Reshaping a nanobody against a PadR transcription regulator

The target was the transcription regulator PadR N-terminal domain-containing protein.

Target sequence: MKIENTKAQMRKGVLEYCILSILRDEDAYVAEILDTLKDAKLLVVEGTIYPLLTRLKNAGLLSYRWEESTSGPPRKYYGLTETGKLFLKELSSTWDDLHNAVTKVTTKKTKQDE

Starting nanobody, numbered sequentially along the chain: EVQLVESGGGLVQPGGSLTLSCAASGSTFGINLMAWYRQAPGKKRELVAGIFSSGRIEYMDSVKGRFTISRDNAKNSVYLQMNSLRAEDTAVYYCAAIQYKDFRIRAYWGQGTLVTVSS

A model of the two together, with the target as the first chain:
């Protein structure tokens, strides 16, 4: 198995969850989603983000509306659907369990003071 | 791939009942949500009821108390018992499955089954 393919698979799954989480708090334009990901050191370009947004929209987890822009063409303003909000609740619990399990297995135990 | 097959739609009078069935087949591991959506002409597809692999159930407000969703995990099937049907329940009903597998989210949709509530 090539390490680069493995990294790409792990990144895509993380990015889908992150996108849903960003939109849980408030609706956003693509540029704002990208800025949030960049601030968290999850480097993502437009060529990667649009396929992910499309897949999540086709899954019924998010939707968008057109909003006017003062400096260009109308822009897509994304938000979670009701299904997306519910799915994110279930996914968050699953992700926390996975994160805890992986952390326990891949890091040295921290010794308690004895 | 997951395939979804719905059945049970039809014509019914107001106050009547129908049971919709949906069977999932194929690569069904990792299905986290099975749900019924509906779409009336000219309207957006909307969630009617969903059942999560955890057992959690959600209903849209207008069907609460009238519709019951249930799941047979051994058969990867979901059922929607619809009671006290009203004219506004007329729509094409779609079964949906949302799968989380290999850190990817995928959605599968059935072909739809028509429910008509008419005098």
């Amino acid at each position: 198995m090539k390490i680069e393919n493995t990294k790409a698979q792990m990144r895509k799954g993380v990015l889908e969850y992150c996108i849903l989480s960003i939109l849980r708090d408030e609706d956003a334009y693509v540029a704002e989603i990208l800025d949030t990901l960049k601030d968290a050191k999850l480097l993502v370009v437009e060529g990667t983000i649009y396929p992910l947004l499309t897949r999540l929209k086709n899954a019924g987890l998010l939707s968008y509306r057109w909003e006017e822009s003062t400096s260009g063409p109308p822009r897509k303003y994304y938000g979670l659907t009701e299904t997306g909000k519910l799915f994110l609740k279930e996914l968050s619990s699953t992700w926390d369990d996975l994160h805890n399990a992986v952390t326990k297995v891949t890091t040295k135990k921290t010794k308690q003071d004895e | 791939e997951v395939q979804l097959v719905e059945s049970g739609g039809g014509l019914v009078q107001p106050g009547g009942s129908l049971t919709l069935s949906c069977a999932a087949s194929g690569s069904t591991f990792g299905i986290n949500l099975m749900a019924w959506y509906r779409q009336a002409p000219g309207k957006k597809r909307e969630l009617v009821a969903g059942i999560f692999s955890s057992g959690r159930i959600e209903y849209m407000d207008s069907v609460k108390g009238r519709f019951t969703i249930s799941r047979d995990n051994a058969k990867n099937s979901v059922y929607l018992q619809m009671n006290s049907l009203r004219a506004e329940d007329t729509a094409v009903y779609y079964c949906a499955a949302i799968q989380y597998k290999d850190f990817r989210i995928r959605a599968y949709w059935g072909q739809g089954t028509l429910v008509t509530v008419s005098s």

All structures and binding outcomes here were computed, and none was measured.

Round 1 made Y100→F/F103→G in the binder's CDR3 loop, and the predicted call was worse. Y100 had rested against target L91, and F103 against target W95. The variant could not be placed reliably, but glycine has no side chain, so lost ring packing was a plausible cost, alongside the hydroxyl removed at 100. The starting design remained the current lead.

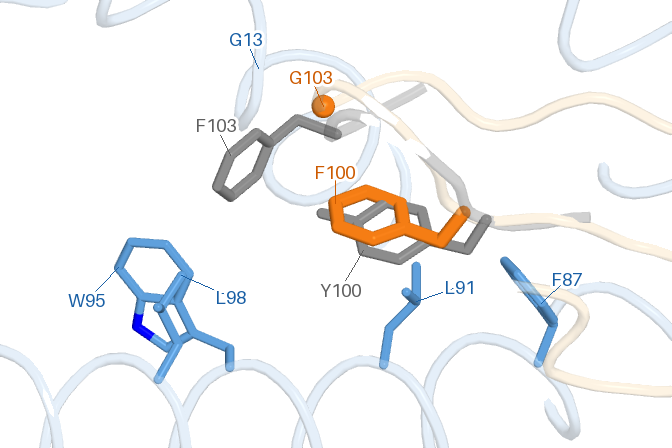
Y100→F/F103→G near target L91, W95 and L98, with old side chains gray, new ones orange and target residues blue. Throughout, dashed lines are the polar contacts of just the one model drawn; the description keeps to bonds found in a majority of the models.

With S54→T/R104→N in round 2, engagement with the target was expected to be impaired. S54 in CDR2 had hydrogen-bonded to target E90, while R104 in CDR3 had formed a salt bridge with target E16. No dependable pose emerged. The short, neutral asparagine could not replace that bridge, though threonine's extra methyl may also have interfered.

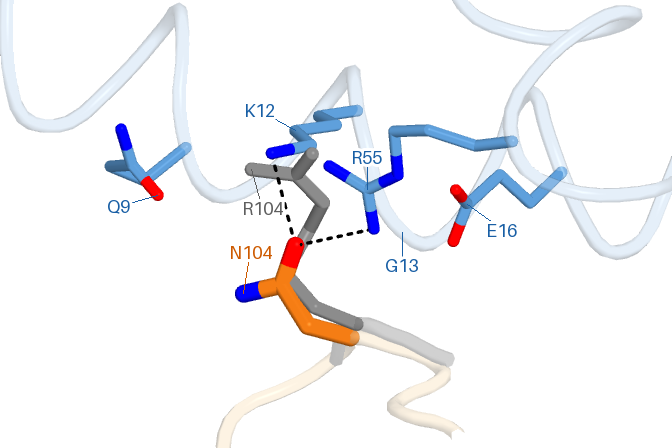
R104→N beside target K12, E16 and R55.

The computed binding call for I98→L in round 3 was no change. Both isomers packed against target L61 and F87 from CDR3, suggesting that this hydrophobic patch accepted either shape. Binder R56 lost its salt bridge to target E90 without evident penalty. The swap was not kept.

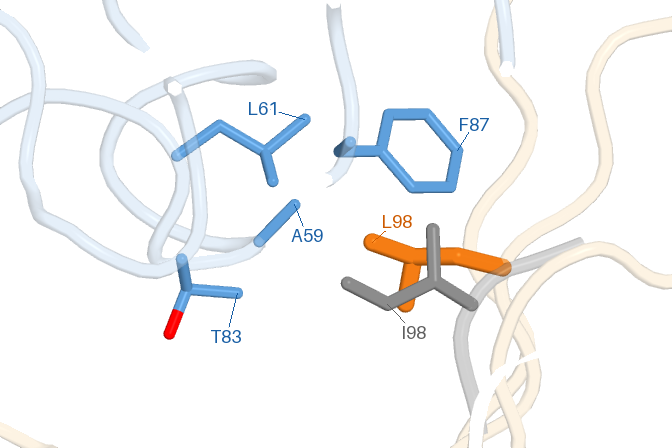
I98→L beside target L61 and F87.

In round 4, with R56→Y/F103→D, predicted binding went down sharply. R56 in CDR2 had paired with target E90 while lying against the like-charged target K89. The new contacts were uncertain, but a carboxylate would be a poor substitute for the ring that had met target W95.

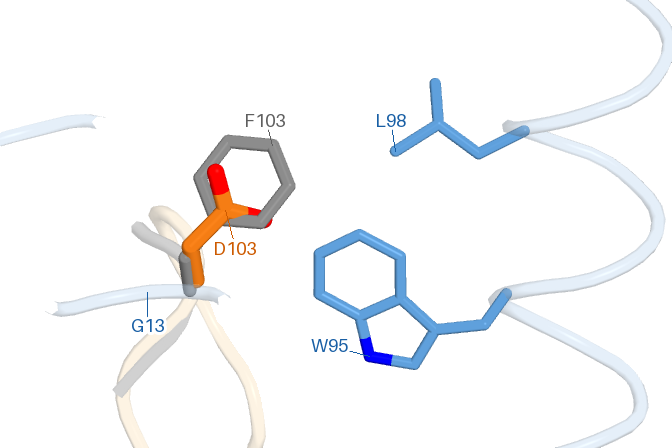
F103→D near target G13, W95 and L98.

Round 5 tried R56→G/I105→F, and the modelled call was worse. I105 in CDR3 had nestled against target L61 and F87, its backbone hydrogen-bonded to target E16. Without a reliable pose, crowding by the larger ring could not be distinguished from any loosening of CDR2 by glycine.

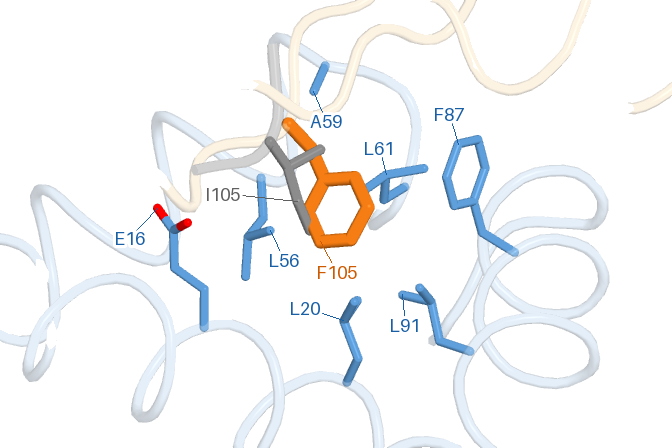
I105→F among target E16, L61, F87 and L91.

When the binder took on F103→Q in round 6, its engagement was predicted to be impaired. The new geometry was unresolved, but this swap stood alone and so showed that F103 mattered. A flexible polar amide apparently could not stand in for an aromatic ring against target W95.

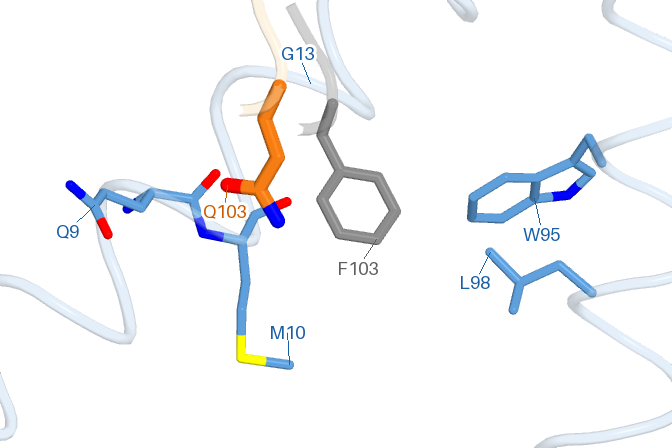
F103→Q near target M10, W95 and L98.

The predicted binding call for R56→K/I105→Y in round 7 was a large loss. Lysine preserved the charge at 56, whereas tyrosine brought bulk and a hydroxyl to the position facing target L61 and F87. That made 105 the likelier culprit, although the swaps were not separated and no trustworthy complex resulted.

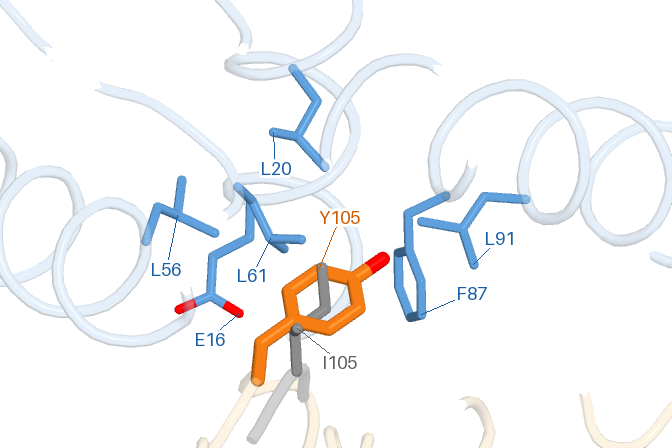
I105→Y among target L20, L56, L61 and F87.

With F103→N/R104→Q in round 8, computed binding went down. Neutral amides replaced both the ring on target W95 and the charge paired with target E16. The binder's placement was uncertain, and either loss could have contributed.

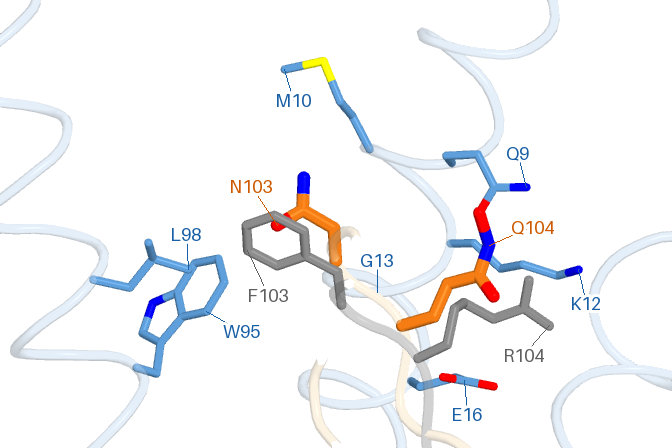
F103→N/R104→Q near target K12, E16 and W95.

Round 9 introduced S54→Y/I98→S, for a predicted call of far worse. No convincing pose was found. Tyrosine may have been too large where serine had bonded to target E90, and serine too small and polar to cover target L61 and F87 as isoleucine had.

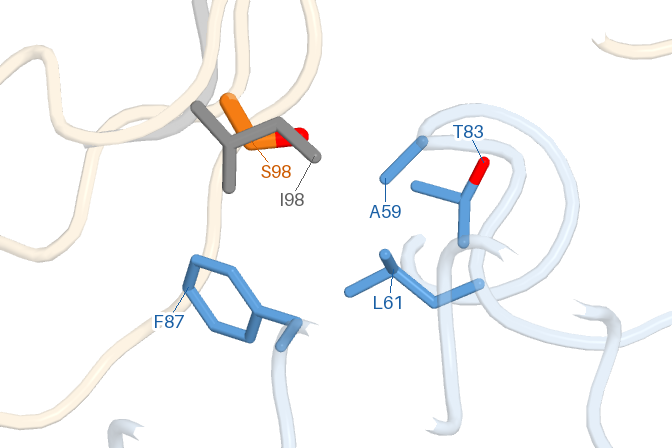
I98→S beside target A59, L61 and F87.

Given Y100→M/R104→D in round 10, the binder's engagement was expected to weaken. Methionine removed the ring on target L91, and aspartate reversed the charge facing target E16. Repulsion in place of a salt bridge was a reasonable explanation, though there was no firm structure to support it.

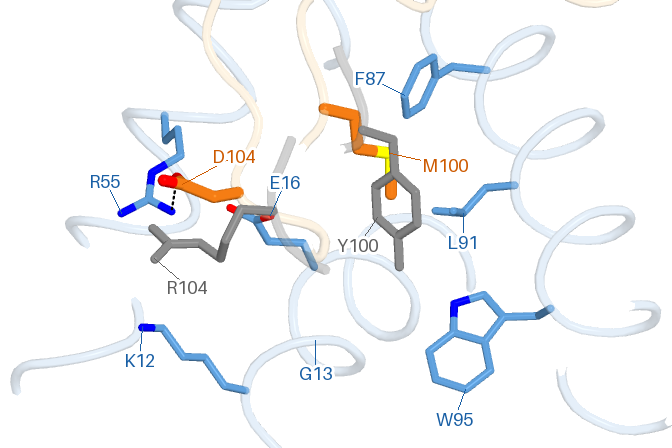
Y100→M/R104→D near target K12, E16, R55 and L91.

The computed binding call for R56→E/I98→L in round 11 was a gain. Binder L98 retained the packing on target L61 and F87, while E56 gave up the bridge to target E90 and only grazed target L86 and K89. Since I98→L alone had been neutral, the charge reversal probably drove the gain, perhaps by relieving repulsion from target K89. Elsewhere, binder N32 gained a hydrogen bond to target E90, binder Y100 and I105 reached target W95 and L91 respectively, and framework Y37 let go of target T83. This variant became the current lead.

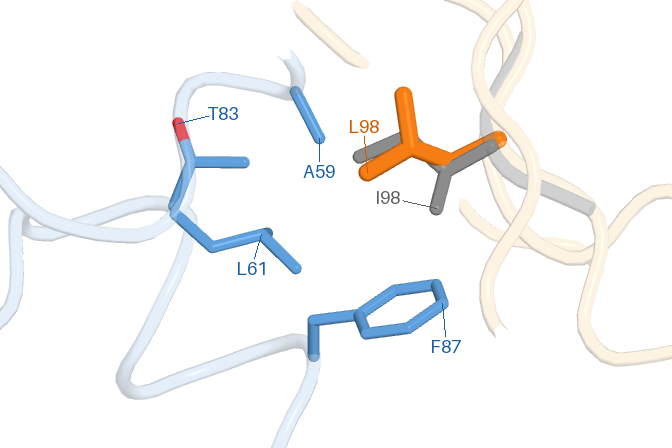
I98→L near target L61, T83 and F87.

In round 12, with F52→M/S54→F in CDR2, predicted binding fell. F52 had lain against target L86, F87 and E90, and methionine no longer reached F87. Phenylalanine at 54 merely brushed target E90, as serine did in the current lead, and binder E58 slipped off target L86. The missing contact between aromatic rings may have been part of the cost.

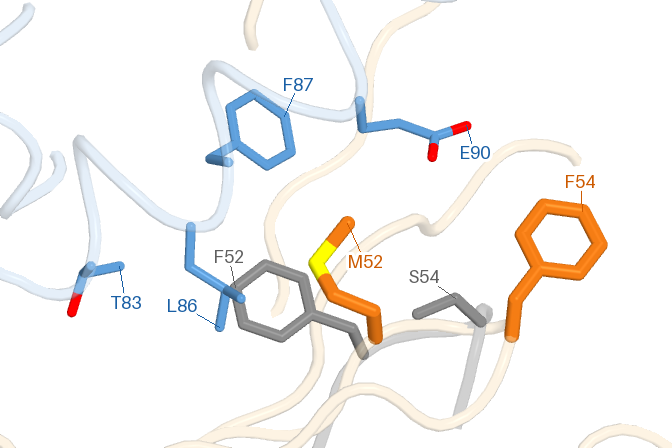
F52→M/S54→F beside target L86, F87 and E90.

Round 13 made E58→K in CDR2, and the modelled call was no difference. Lysine kept the contact with target L86 and added one with target E82, while binder N32 lost its hydrogen bond to target E90. A positive charge here seemed to offer no net advantage, and the swap was dropped.

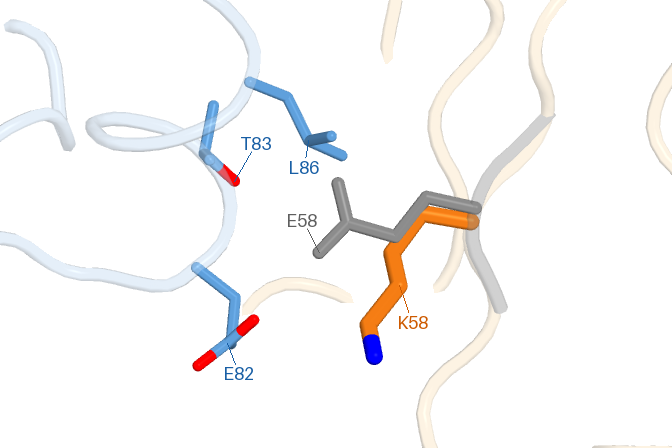
E58→K beside target E82, T83 and L86.

When the binder took on E58→L in round 14, its engagement was predicted to be enhanced. Glutamate had touched target L86, whereas leucine also covered target E82 and T83. This stretch of helix apparently suited a nonpolar side chain better than either charge, perhaps because leucine costs less to remove from water. Although binder Y100 lost its packing on target W95, the variant became the current lead.

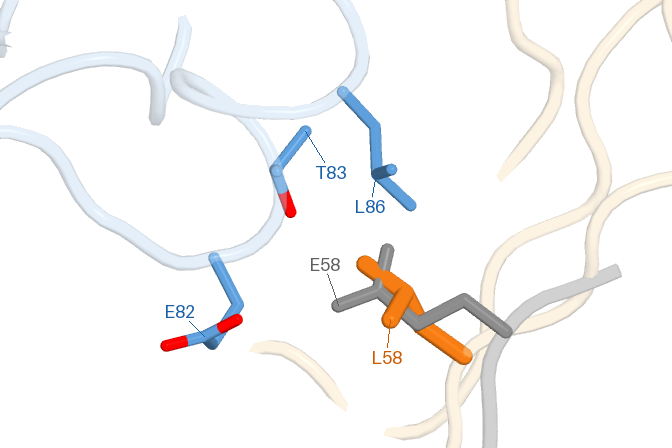
E58→L beside target E82, T83 and L86.

The predicted binding call for F52→Q/Y100→W in round 15 was a loss. Glutamine stayed on target L86 and hydrogen-bonded to its backbone, but no longer packed on target F87 or E90. Tryptophan added target Y17 and W95 to tyrosine's contacts with L91 and T94, while binder L58 drew away from target T83. The broader contact at 100 may have failed to repay the loss of the ring at 52.

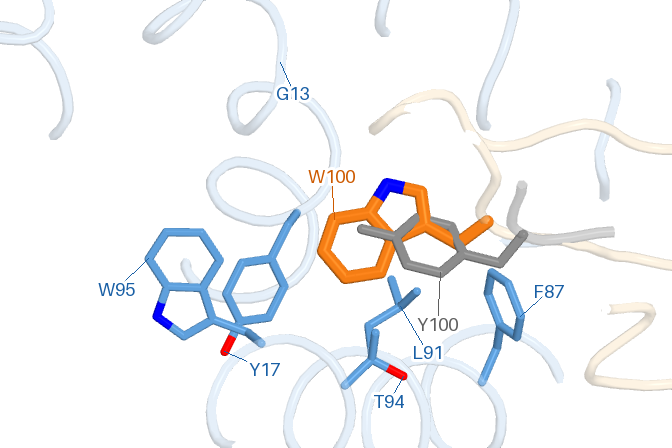
Y100→W among target Y17, L91, T94 and W95.

With N32→I/R106→Y in round 16, computed binding went up. In CDR1, isoleucine stayed against target F87 and exchanged asparagine's hydrogen bond to target E90 for packing. In CDR3, both residues at 106 only skimmed target R55. A more hydrophobic neighbour for target F87 could have helped, as could less positive charge near target R55. Both swaps passed into the current lead, their contributions unseparated.

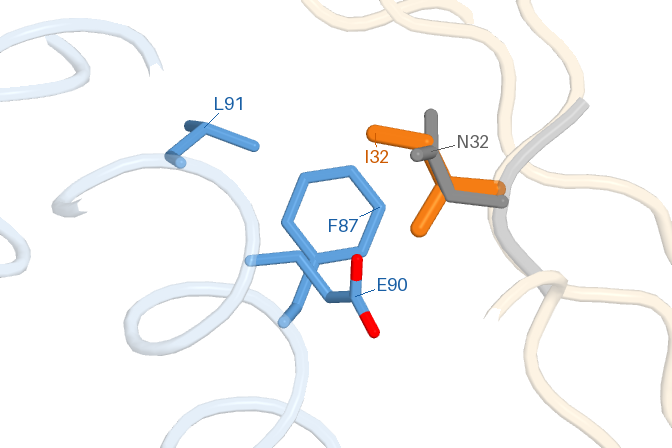
N32→I beside target F87, E90 and L91.

Round 17 tested Y100→V, with a predicted call of no difference. Tyrosine had packed on target L91 and hydrogen-bonded to target W95. Valine leaned on target F87 instead, and binder F103 picked up target M10. The ring at 100 thus appeared dispensable in this setting, but the current lead kept tyrosine.

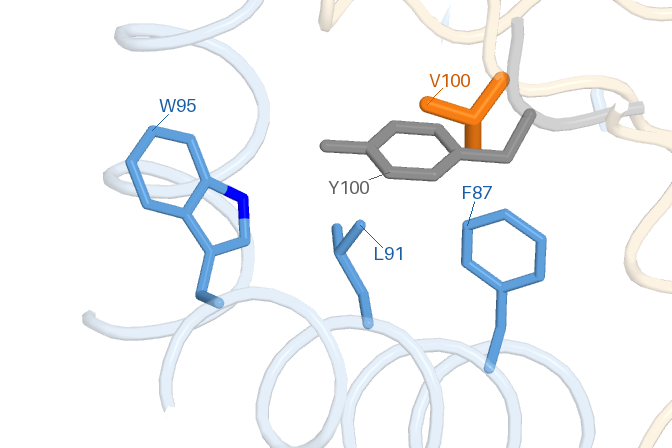
Y100→V near target F87, L91 and W95.

With the reversion L98→I in round 18, the binder's engagement was expected to be preserved. Isoleucine held on to target A59 and F87 while losing target L61. As in round 3, the isomers seemed interchangeable, and leucine stayed.

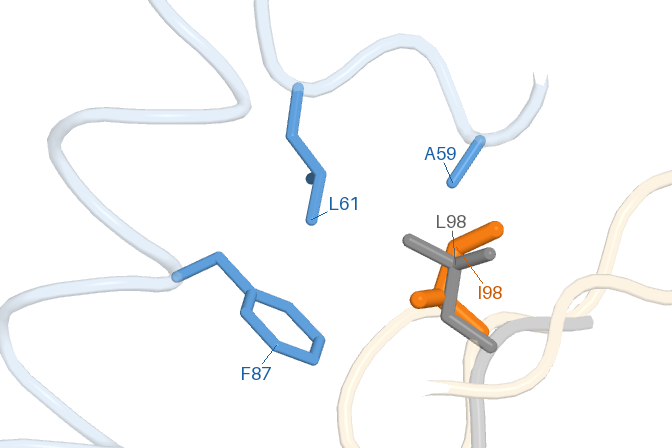
Binder L98→I beside target A59, L61 and F87.

The computed binding call for L98→F/Y100→H in round 19 was a large loss, and the complex could not be modelled with confidence. Phenylalanine may have overfilled the space leucine occupied against target A59, L61 and F87. Position 100 had tolerated valine, but a polar histidine near target L91 and W95 could also have hurt.

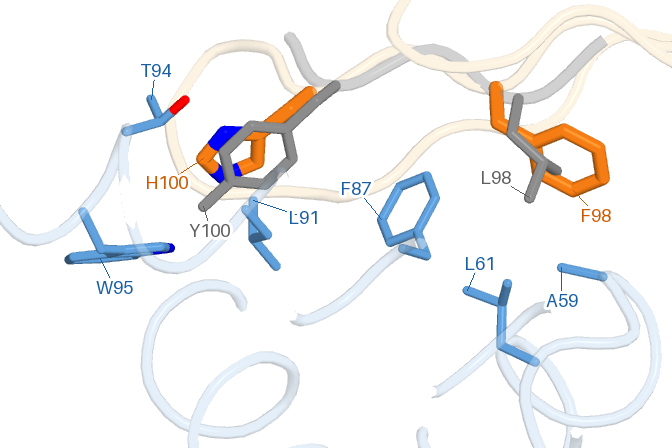
Binder L98→F/Y100→H near target L61, F87, L91 and W95.

The best design was therefore the one from round 16, carrying N32→I/R56→E/E58→L/I98→L/R106→Y. It was predicted to bind far better than the start, with a confidently modelled interface.

Final sequence: EVQLVESGGGLVQPGGSLTLSCAASGSTFGIILMAWYRQAPGKKRELVAGIFSSGEILYMDSVKGRFTISRDNAKNSVYLQMNSLRAEDTAVYYCAALQYKDFRIYAYWGQGTLVTVSS

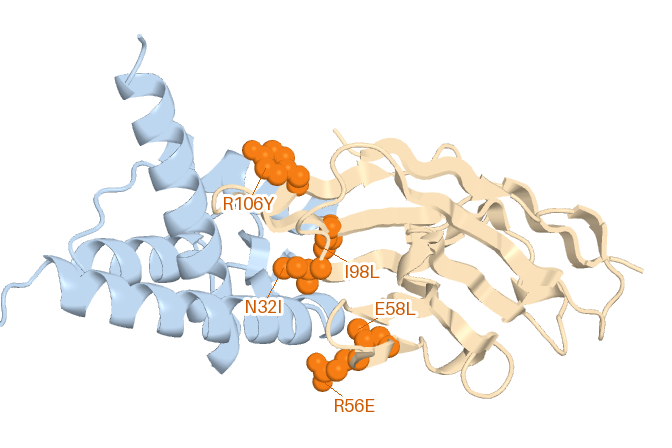
The whole final complex, with the target pale blue, the binder pale orange and side chains changed from the start as orange spheres.

The predictions favored a binder that covered the target's hydrophobic surface around L61, L86, F87, L91 and W95. On the binder, that meant phenylalanine at 103 and probably at 52, leucine or isoleucine at 98, isoleucine at 105 and leucine at 58. Position 100 accepted tyrosine or valine, and I32 and Y106 were favored as a pair. Polar contacts completed the final model: binder E56 formed a salt bridge with target K89, binder R104 formed one with target E16, and binder S54 hydrogen-bonded to target E90.

The clearest thing to avoid was a polar replacement for binder F103. On the weaker evidence of paired swaps, the predictions also disfavored glycine at 103, aromatic rings at 98 or 105, serine at 98, larger residues at 54, and removal of the ring at 52 or the positive charge at 104.